Scientist: The target is MutT, an 8-oxo-dGTP diphosphatase from Anthocerotibacteraceae: MNLPHKSVVVGLIVRDRKVLIDRRLDQGFLGGMWELPGGKVEPGETPEAAVAREIAEELNIQVAVGELLTVVEHPYPQFTLTLRCYRCDYRAGTPETRASQEIRWVCPKELTDFPFPPATVELFARIGNFLAGLKQSCP

The starting binder is a nanobody: QVQLVESGGGLVRTGGSLRLSCAASGSISGIFLAKWYRQAPGLQREWIATITNNGYTEYASSVEGRFTGSRENEETVYLYLNNLEPEDTAVYYCEVLFFKPSGSYWGQGTQVTVSS

The predicted pose of the binder on its target:
């Protein structure tokens, strides 16, 4: 039978060769894991507009939304997911934890140290060349 | 050069068990994520399990409770098939993703045949 389908956008927010990750609230599906900022695309909204809106709502920062880095189709047991990841260049603001319990700016090499949901793990693997191309300034 | 070798398939009676193995070698960063699929004759490939580098596992409802995925080490994942039924007969494939080199890699498949 057909599973419900969800369409989500996330932003790979880049500042000074680091990327921003946030930690989900403890309750709910995949609670307590780390994620990229993002959310569902609203009716009548472009994916680019959705990612900018979600980042502003969740973090109170401004970004320039750039290229689509990858699309991940991931089967979860109870639904299928299309996950679109956009490059987002940091512009302004101090990140706030409006929808998460913690945020961090991390070097791309540190991403494997954090527990991410399977769809996000797949996403990082598919953009590994992009992540390797960021110049590294971390110890 | 990356190589991915699937093994562990075979012929087994209803109710039997098998352990499938998916082993990666070459210039790799270790398995970041593995997925198992199966394809019965005339059917589309079906996702059945996901195993991540941090030990998270997911299963399709058709196999949950009977199949268990595990990560042996950075280069090898297993899929334990228990309480096998004739409808589990299929070619089983692993898809593996590495952080380096980027992208997804597939094995050749291993045949599982469950007889009544």
């Amino acid at each position: 039978m057909n599973l419900p389908h969800k369409s989500v956008v996330v932003g790979l927010i880049v500042r000074d060769r680091k990327v921003l990750i946030d930690r989900r609230l403890d309750q709910g599906f995949l609670g307590g894991m780390w994620e990229l900022p993002g959310g569902k695309v609203e009716p009548g909204e472009t994916p680019e507009a959705a990612v900018a809106r979600e980042i502003a709502e969740e973090l109170n920062i401004q970004v320039a939304v750039g290229e689509l880095l990858t699309v991940v189709e991931h089967p979860y047991p109870q639904f299928t997911l299309t996950l679109r990841c956009y490059r987002c260049d940091y512009r302004a603001g101090t990140p706030e934890t409006r929808a998460s319990q913690e945020i961090r700016w991390v070097c791309p090499k540190e991403l494997t140290d954090f527990p991410f949901p399977p769809a996000t793990v797949e996403l990082f693997a598919r953009i590994g060349n992009f992540l390797a191309g960021l110049k590294q300034s971390c110890p | 050069q990356v190589q991915l070798v699937e093994s562990g398939g075979g012929l087994v009676r209803t109710g039997g068990s098998l352990r499938l193995s998916c082993a990666a070698s070459g210039s790799i960063s270790g398995i970041f994520l593995a997925k198992w699929y199966r394809q019965a004759p005339g059917l589309q490939r079906e996702w059945i399990a996901t195993i991540t580098n941090n030990g998270y596992t997911e299963y399709a409802s058709s196999v949950e409770g009977r199949f268990t995925g595990s990560r042996e080490n950075e280069e090898t994942v297993y899929l334990y098939l228990n309480n096998l039924e004739p409808e589990d007969t299929a070619v089983y494939y692993c898809e593996v993703l590495f952080f380096k080199p980027s992208g997804s890699y597939w094995g050749q498949g291993t045949q599982v045949t469950v007889s009544s």

Where does it sit?

Colleague: Mainly against the target's helical surface around Pro118, Val121, Glu122, Ala125 and Arg126, reaching over to the strand bearing His74 and Tyr76. Numbering is sequential along each chain, not an antibody scheme. All structures and effects here are computed predictions, unconfirmed by experiment. Each trial is compared with the template, the best design so far.

Scientist: What does Thr50Ile do in the binder's CDR2?

Colleague: It is expected to leave affinity about the same. Threonine only grazes the target's His74 and Pro118, while the more hydrophobic isoleucine rests against His74. Elsewhere, binder Asn54 gains a hydrogen bond to the target's Phe116 backbone, but binder Tyr56 leaves Met33. These shifts may cancel, and Thr50 stays.

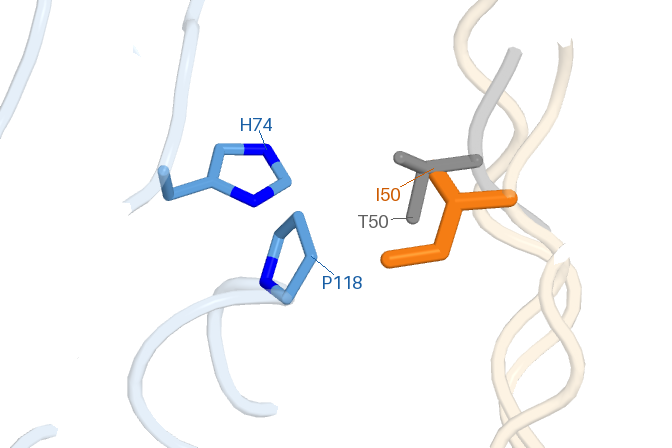
Thr50Ile beside His74 and Pro118, with the old side chain gray, the new one orange and target residues blue. In every panel, a dashed line is a polar contact in that particular model; the text follows the consensus of the predictions, so the two can differ.

Scientist: And Phe98Leu, in CDR3?

Colleague: That mutation is expected to reduce affinity, so Phe98 stays. Either side chain merely brushes the target's Ala125, so direct contact doesn't explain it. Binder Ser102 loses its hydrogen bond to the target's Arg126 backbone, hinting that the ring helps shape the loop.

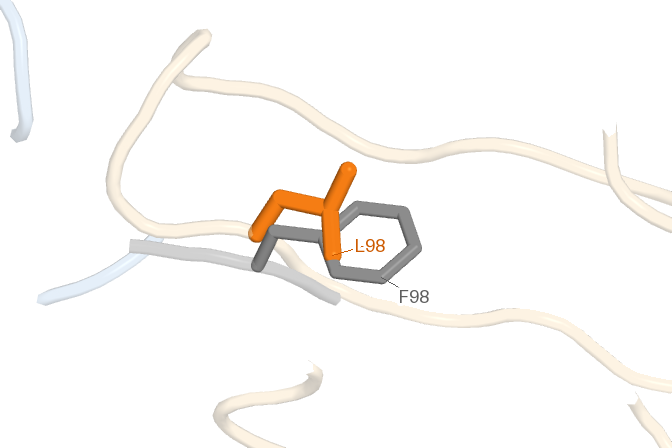
Phe98Leu, with no target residue near enough to be drawn.

Scientist: What about Leu33His, in CDR1?

Colleague: A large reduction in affinity is expected, and it is dropped. Leucine lies against the target's Pro118, Val121 and Glu122; with histidine, the binder has no reliable predicted placement. A polar ring probably suits this largely nonpolar spot poorly.

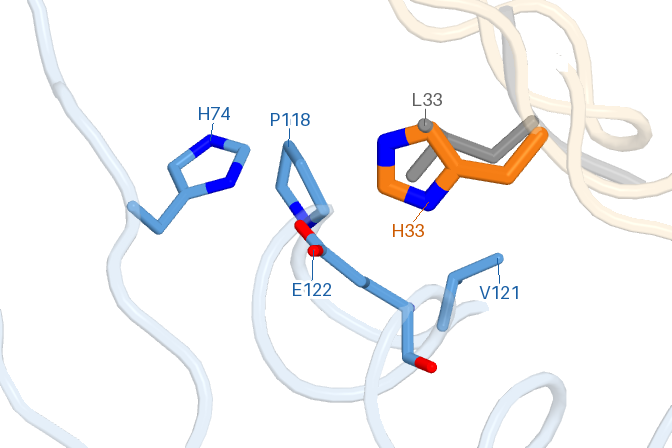
Leu33His with the target's His74, Pro118, Val121 and Glu122.

Scientist: How does Leu97Tyr fare in CDR3?

Colleague: Expected affinity hardly moves. Tyrosine keeps leucine's contacts with the target's Glu122, Ala125 and Arg126, and adds hydrogen bonds to Glu122 and Arg126. However, binder Glu95 loses its salt bridge to Arg126, which may offset the gain. The template keeps leucine.

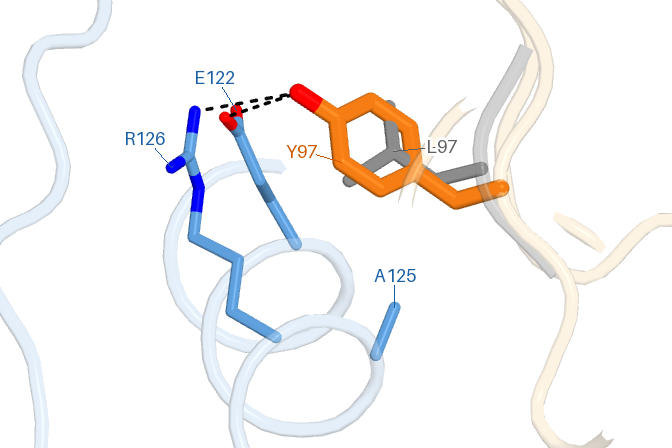
Leu97Tyr with the target's Glu122, Ala125 and Arg126.

Scientist: And Lys100Gly, in the same loop?

Colleague: It is expected to enhance affinity, and it joins the template. Lysine has no lasting contact, whereas glycine makes a backbone-to-backbone hydrogen bond with the target's Asn129. Neighboring binder Phe99 now also reaches the target's Pro108, Leu111 and Thr112, although binder Ser102 gives up its bond to Ala125 and its contact with Gly128. Glycine's flexibility plausibly lets the loop settle closer.

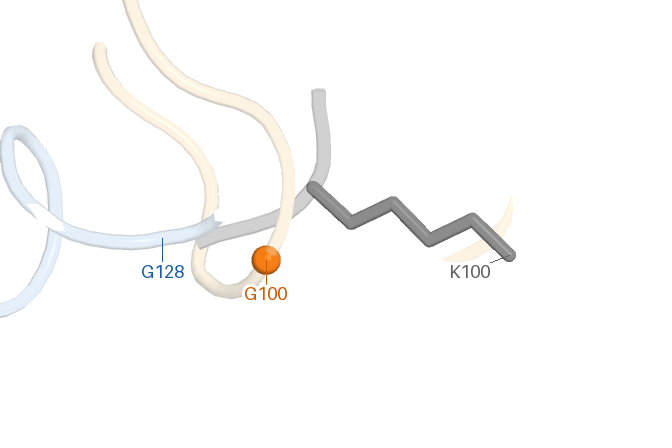
Lys100Gly near the target's Gly128.

Scientist: What does Leu97Tyr do with Gly100 present?

Colleague: Again, no real change in affinity is expected. Tyrosine hydrogen-bonds to the target's Glu122 and Arg126, and binder Phe99 picks up Lys135, but the salt bridge from binder Glu95 disappears as before. It looks like a similar exchange of polar partners, and Leu97 remains.

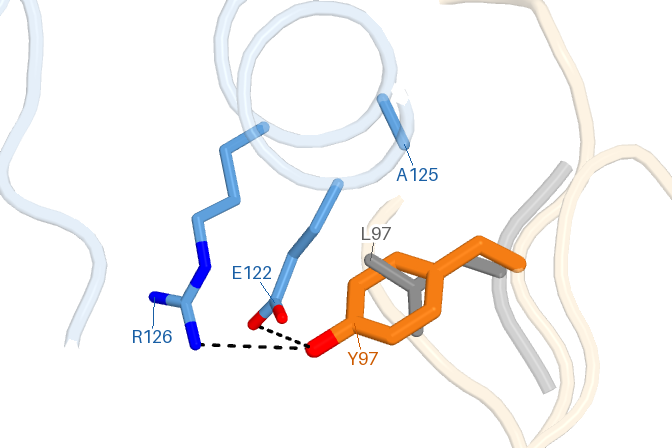
Leu97Tyr on the Gly100 template, with the target's Glu122, Ala125 and Arg126.

Scientist: What happens with Thr52Tyr, in CDR2?

Colleague: This is expected to reduce affinity sharply. Threonine fits against the target's Pro118 and Val121, while the tyrosine variant yields no trustworthy arrangement of the complex. The space is probably too tight for a large ring, so threonine is kept.

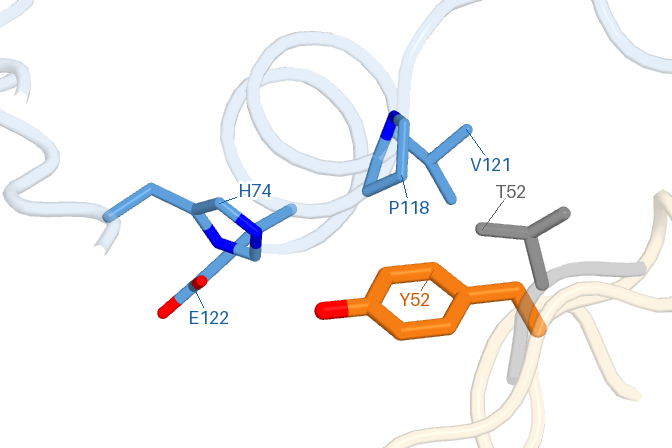
Thr52Tyr with the target's His74, Pro118, Val121 and Glu122.

Scientist: And Phe32Tyr, in CDR1?

Colleague: Enhanced affinity is expected, and Tyr32 is carried forward. The ring still lies on the target's Thr112, Val121 and Ala125, though contact with Phe124 drops out in this prediction. No hydrogen bond appears for the added hydroxyl, so the contacts don't account for the gain.

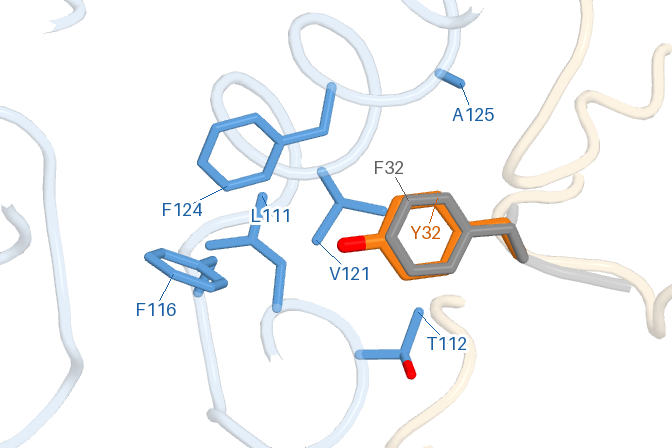
Phe32Tyr among the target's Leu111, Thr112, Phe116, Val121, Phe124 and Ala125.

Scientist: What about Phe99Glu, in CDR3?

Colleague: It is expected to reduce affinity greatly. Phenylalanine covers the target's Pro108, Leu111, Thr112, Phe124 and Leu131, and glutamate holds none of them, presumably because a charge is ill suited to such a hydrophobic patch. Despite some new packing elsewhere, the binder also loses hydrogen bonds from Asn53 and Glu58 and the Glu95 salt bridge. Phe99 stays.

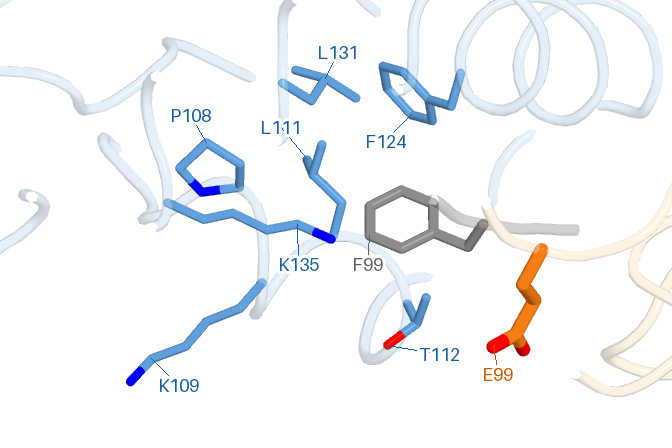
Phe99Glu with the target's Pro108, Leu111, Thr112, Phe124 and Leu131.

Scientist: How does Leu33Ile compare, in CDR1?

Colleague: Affinity is expected to hold steady. Isoleucine keeps the template's contacts with the target's Val121 and Glu122 and also touches Pro118. Unlike histidine, it preserves leucine's size and aliphatic character, which seems to be what counts here. The template is unchanged.

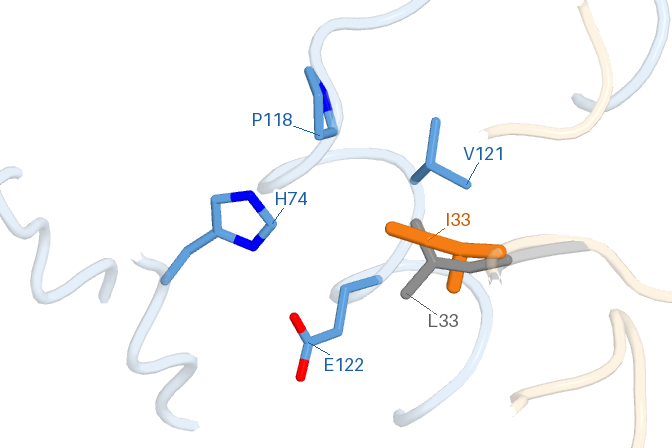
Leu33Ile with the target's His74, Pro118, Val121 and Glu122.

Scientist: And Asn54Phe, in CDR2?

Colleague: This mutation is expected to enhance affinity, and the template takes it. Asparagine hydrogen-bonds to the target's Phe114 backbone and touches Pro115. Phenylalanine gives up that bond but spreads across Asp113, Phe114 and Pro115. The broader packing apparently outweighs both the lost bond and binder Phe99's lost contact with the target's Phe124.

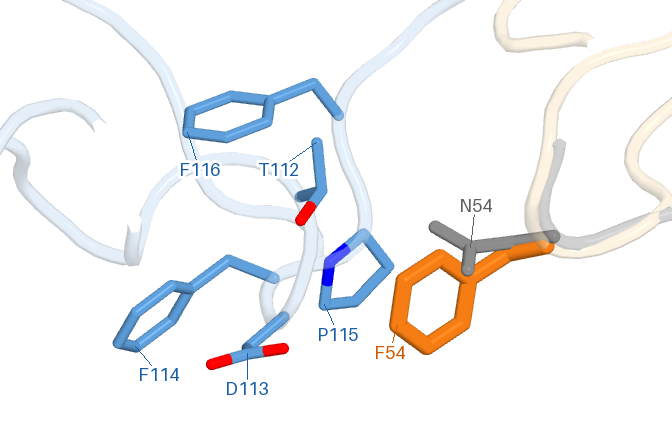
Asn54Phe with the target's stretch from Thr112 to Phe116.

Scientist: What does Thr52Tyr do on this template?

Colleague: Once more, a steep reduction in affinity is expected, and Thr52 stays. Tyrosine does sit on the target's Pro118 and Val121 this time, but binder Leu33 loses Val121, framework Trp47 loses Pro75, and Asn53 loses its bond to the Thr112 backbone. New bonds from binder Ser102 to Asn129 don't make up for it. The ring may be prying its neighbors off the target.

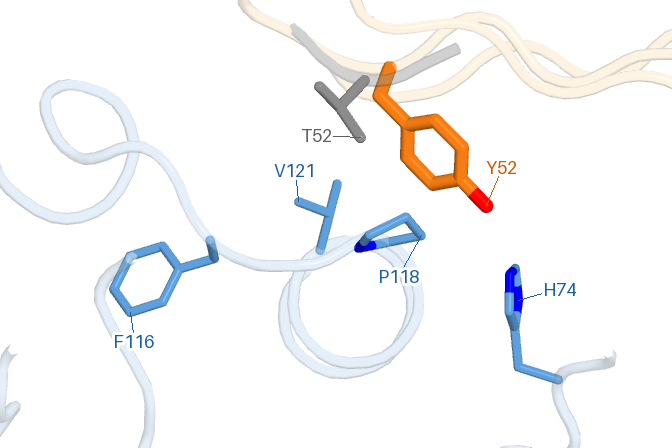
Thr52Tyr with the target's His74, Phe116, Pro118 and Val121.

Scientist: What about Phe99Ile, in CDR3?

Colleague: That is expected to reduce affinity heavily, so it is set aside. Isoleucine retains the target's Thr112 and Leu131 but misses Pro108 and Leu111. Binder Tyr32 also comes off Ala125, and Glu95 and Leu97 come off Arg126. Taken with the glutamate result, this suggests the patch needs the ring's breadth as well as its hydrophobicity.

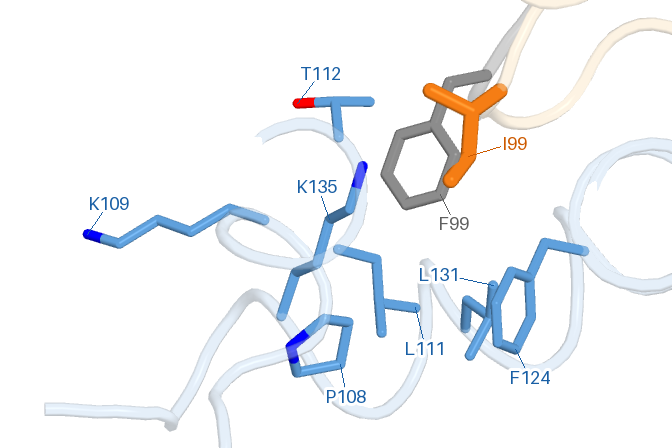
Phe99Ile with the target's Pro108, Leu111, Thr112, Phe124 and Leu131.

Scientist: And Glu95Asp, at the base of CDR3?

Colleague: Reduced affinity is expected. Glutamate forms a salt bridge with the target's Arg126; aspartate has the same charge but makes no stable contact, probably because it is a methylene shorter. Binder Leu97 also shifts from Arg126 to Glu122. Glu95 is retained.

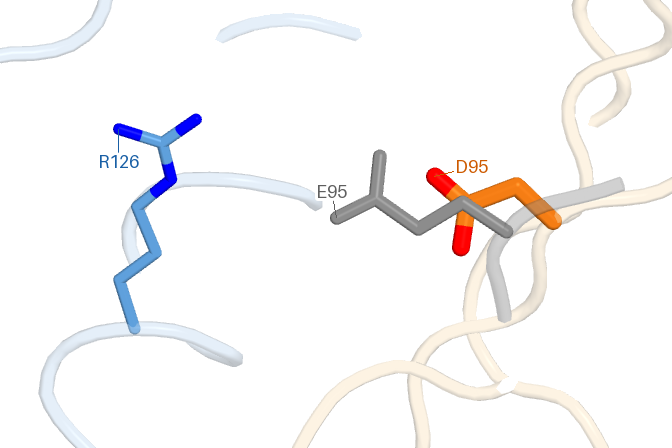
Glu95Asp with the target's Arg126.

Scientist: What comes of Pro101Asp, in CDR3?

Colleague: The expected effect on affinity is negligible. Proline only skims the target's Gly128 and Asn129, and aspartate skims Ala125 and Gly128, so this position seems peripheral. Binder Ser102 gains hydrogen bonds to the backbone of Gly128 and Asn129 without evident benefit. Proline stays.

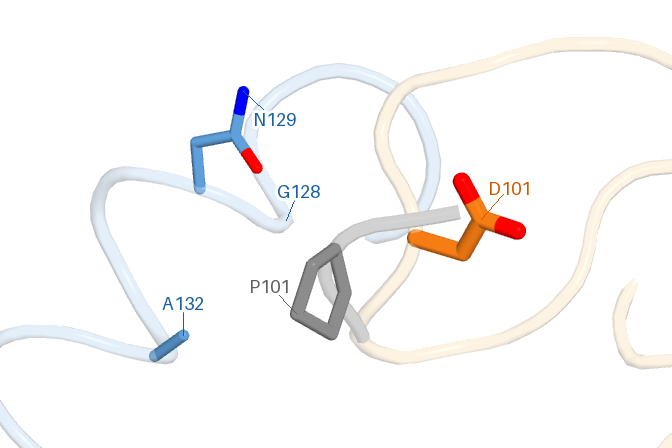
Pro101Asp near the target's Gly128, Asn129 and Ala132.

Scientist: And Leu97Gly, in that loop?

Colleague: It is expected to reduce affinity substantially and is not kept. With no side chain, the position loses the target's Ala125 and Arg126. Binder Tyr32 also leaves Ala125 and the Glu95 salt bridge breaks, despite new bonds from binder Ser102 to the target backbone. Since tyrosine is tolerated, this position probably needs bulk against the helix.

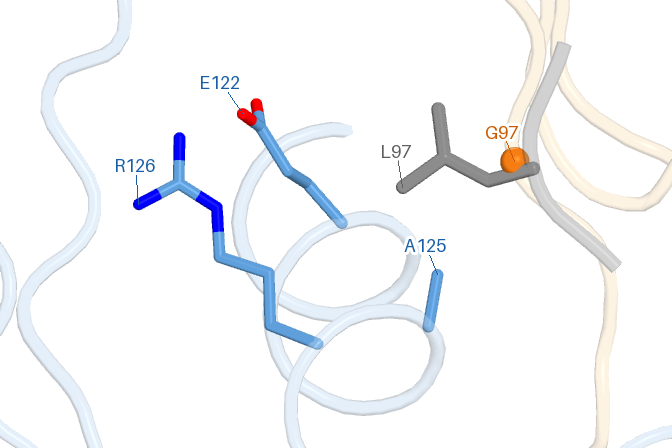
Leu97Gly with the target's Glu122, Ala125 and Arg126.

Scientist: Which design comes out best overall?

Colleague: The one with Phe32Tyr+Asn54Phe+Lys100Gly, which is expected to enhance affinity greatly over the start and has a confidently predicted interface. Its sequence is: QVQLVESGGGLVRTGGSLRLSCAASGSISGIYLAKWYRQAPGLQREWIATITNFGYTEYASSVEGRFTGSRENEETVYLYLNNLEPEDTAVYYCEVLFFGPSGSYWGQGTQVTVSS

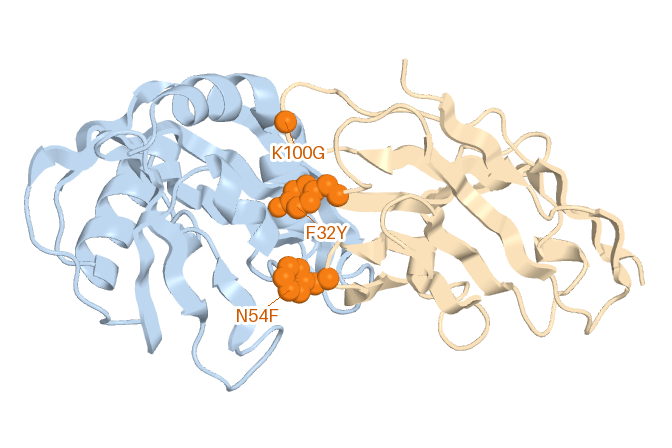
The whole final complex, with the target pale blue, the binder pale orange and side chains that differ from the start as orange spheres.

Scientist: So what does this target want from a binder?

Colleague: The predictions favor broad aromatic cover with a few well-placed charges. Binder Phe99 spans the target's Pro108, Leu111, Thr112 and Leu131, and Phe54 covers Asp113 through Pro115. Tyr32 lies on Thr112, Val121, Ala125 and, in the final model, Phe124. Around the target's Pro118 and Val121, they favor a compact residue at binder position 52 and leucine or isoleucine at 33.

The target's Arg126 is best met by Glu95, with leucine or tyrosine at 97, while binder Lys35, never varied, pairs with the target's Glu122. In CDR3, the predictions also prefer Gly100 and Phe98, probably for loop shape.

They argue against a charged or smaller side chain at binder position 99, a bulky ring at 52, histidine at 33, a shorter acid at 95 and glycine at 97. Extra hydrogen bonds bring no predicted gain here when they come at the expense of central packing or the salt bridge to Arg126.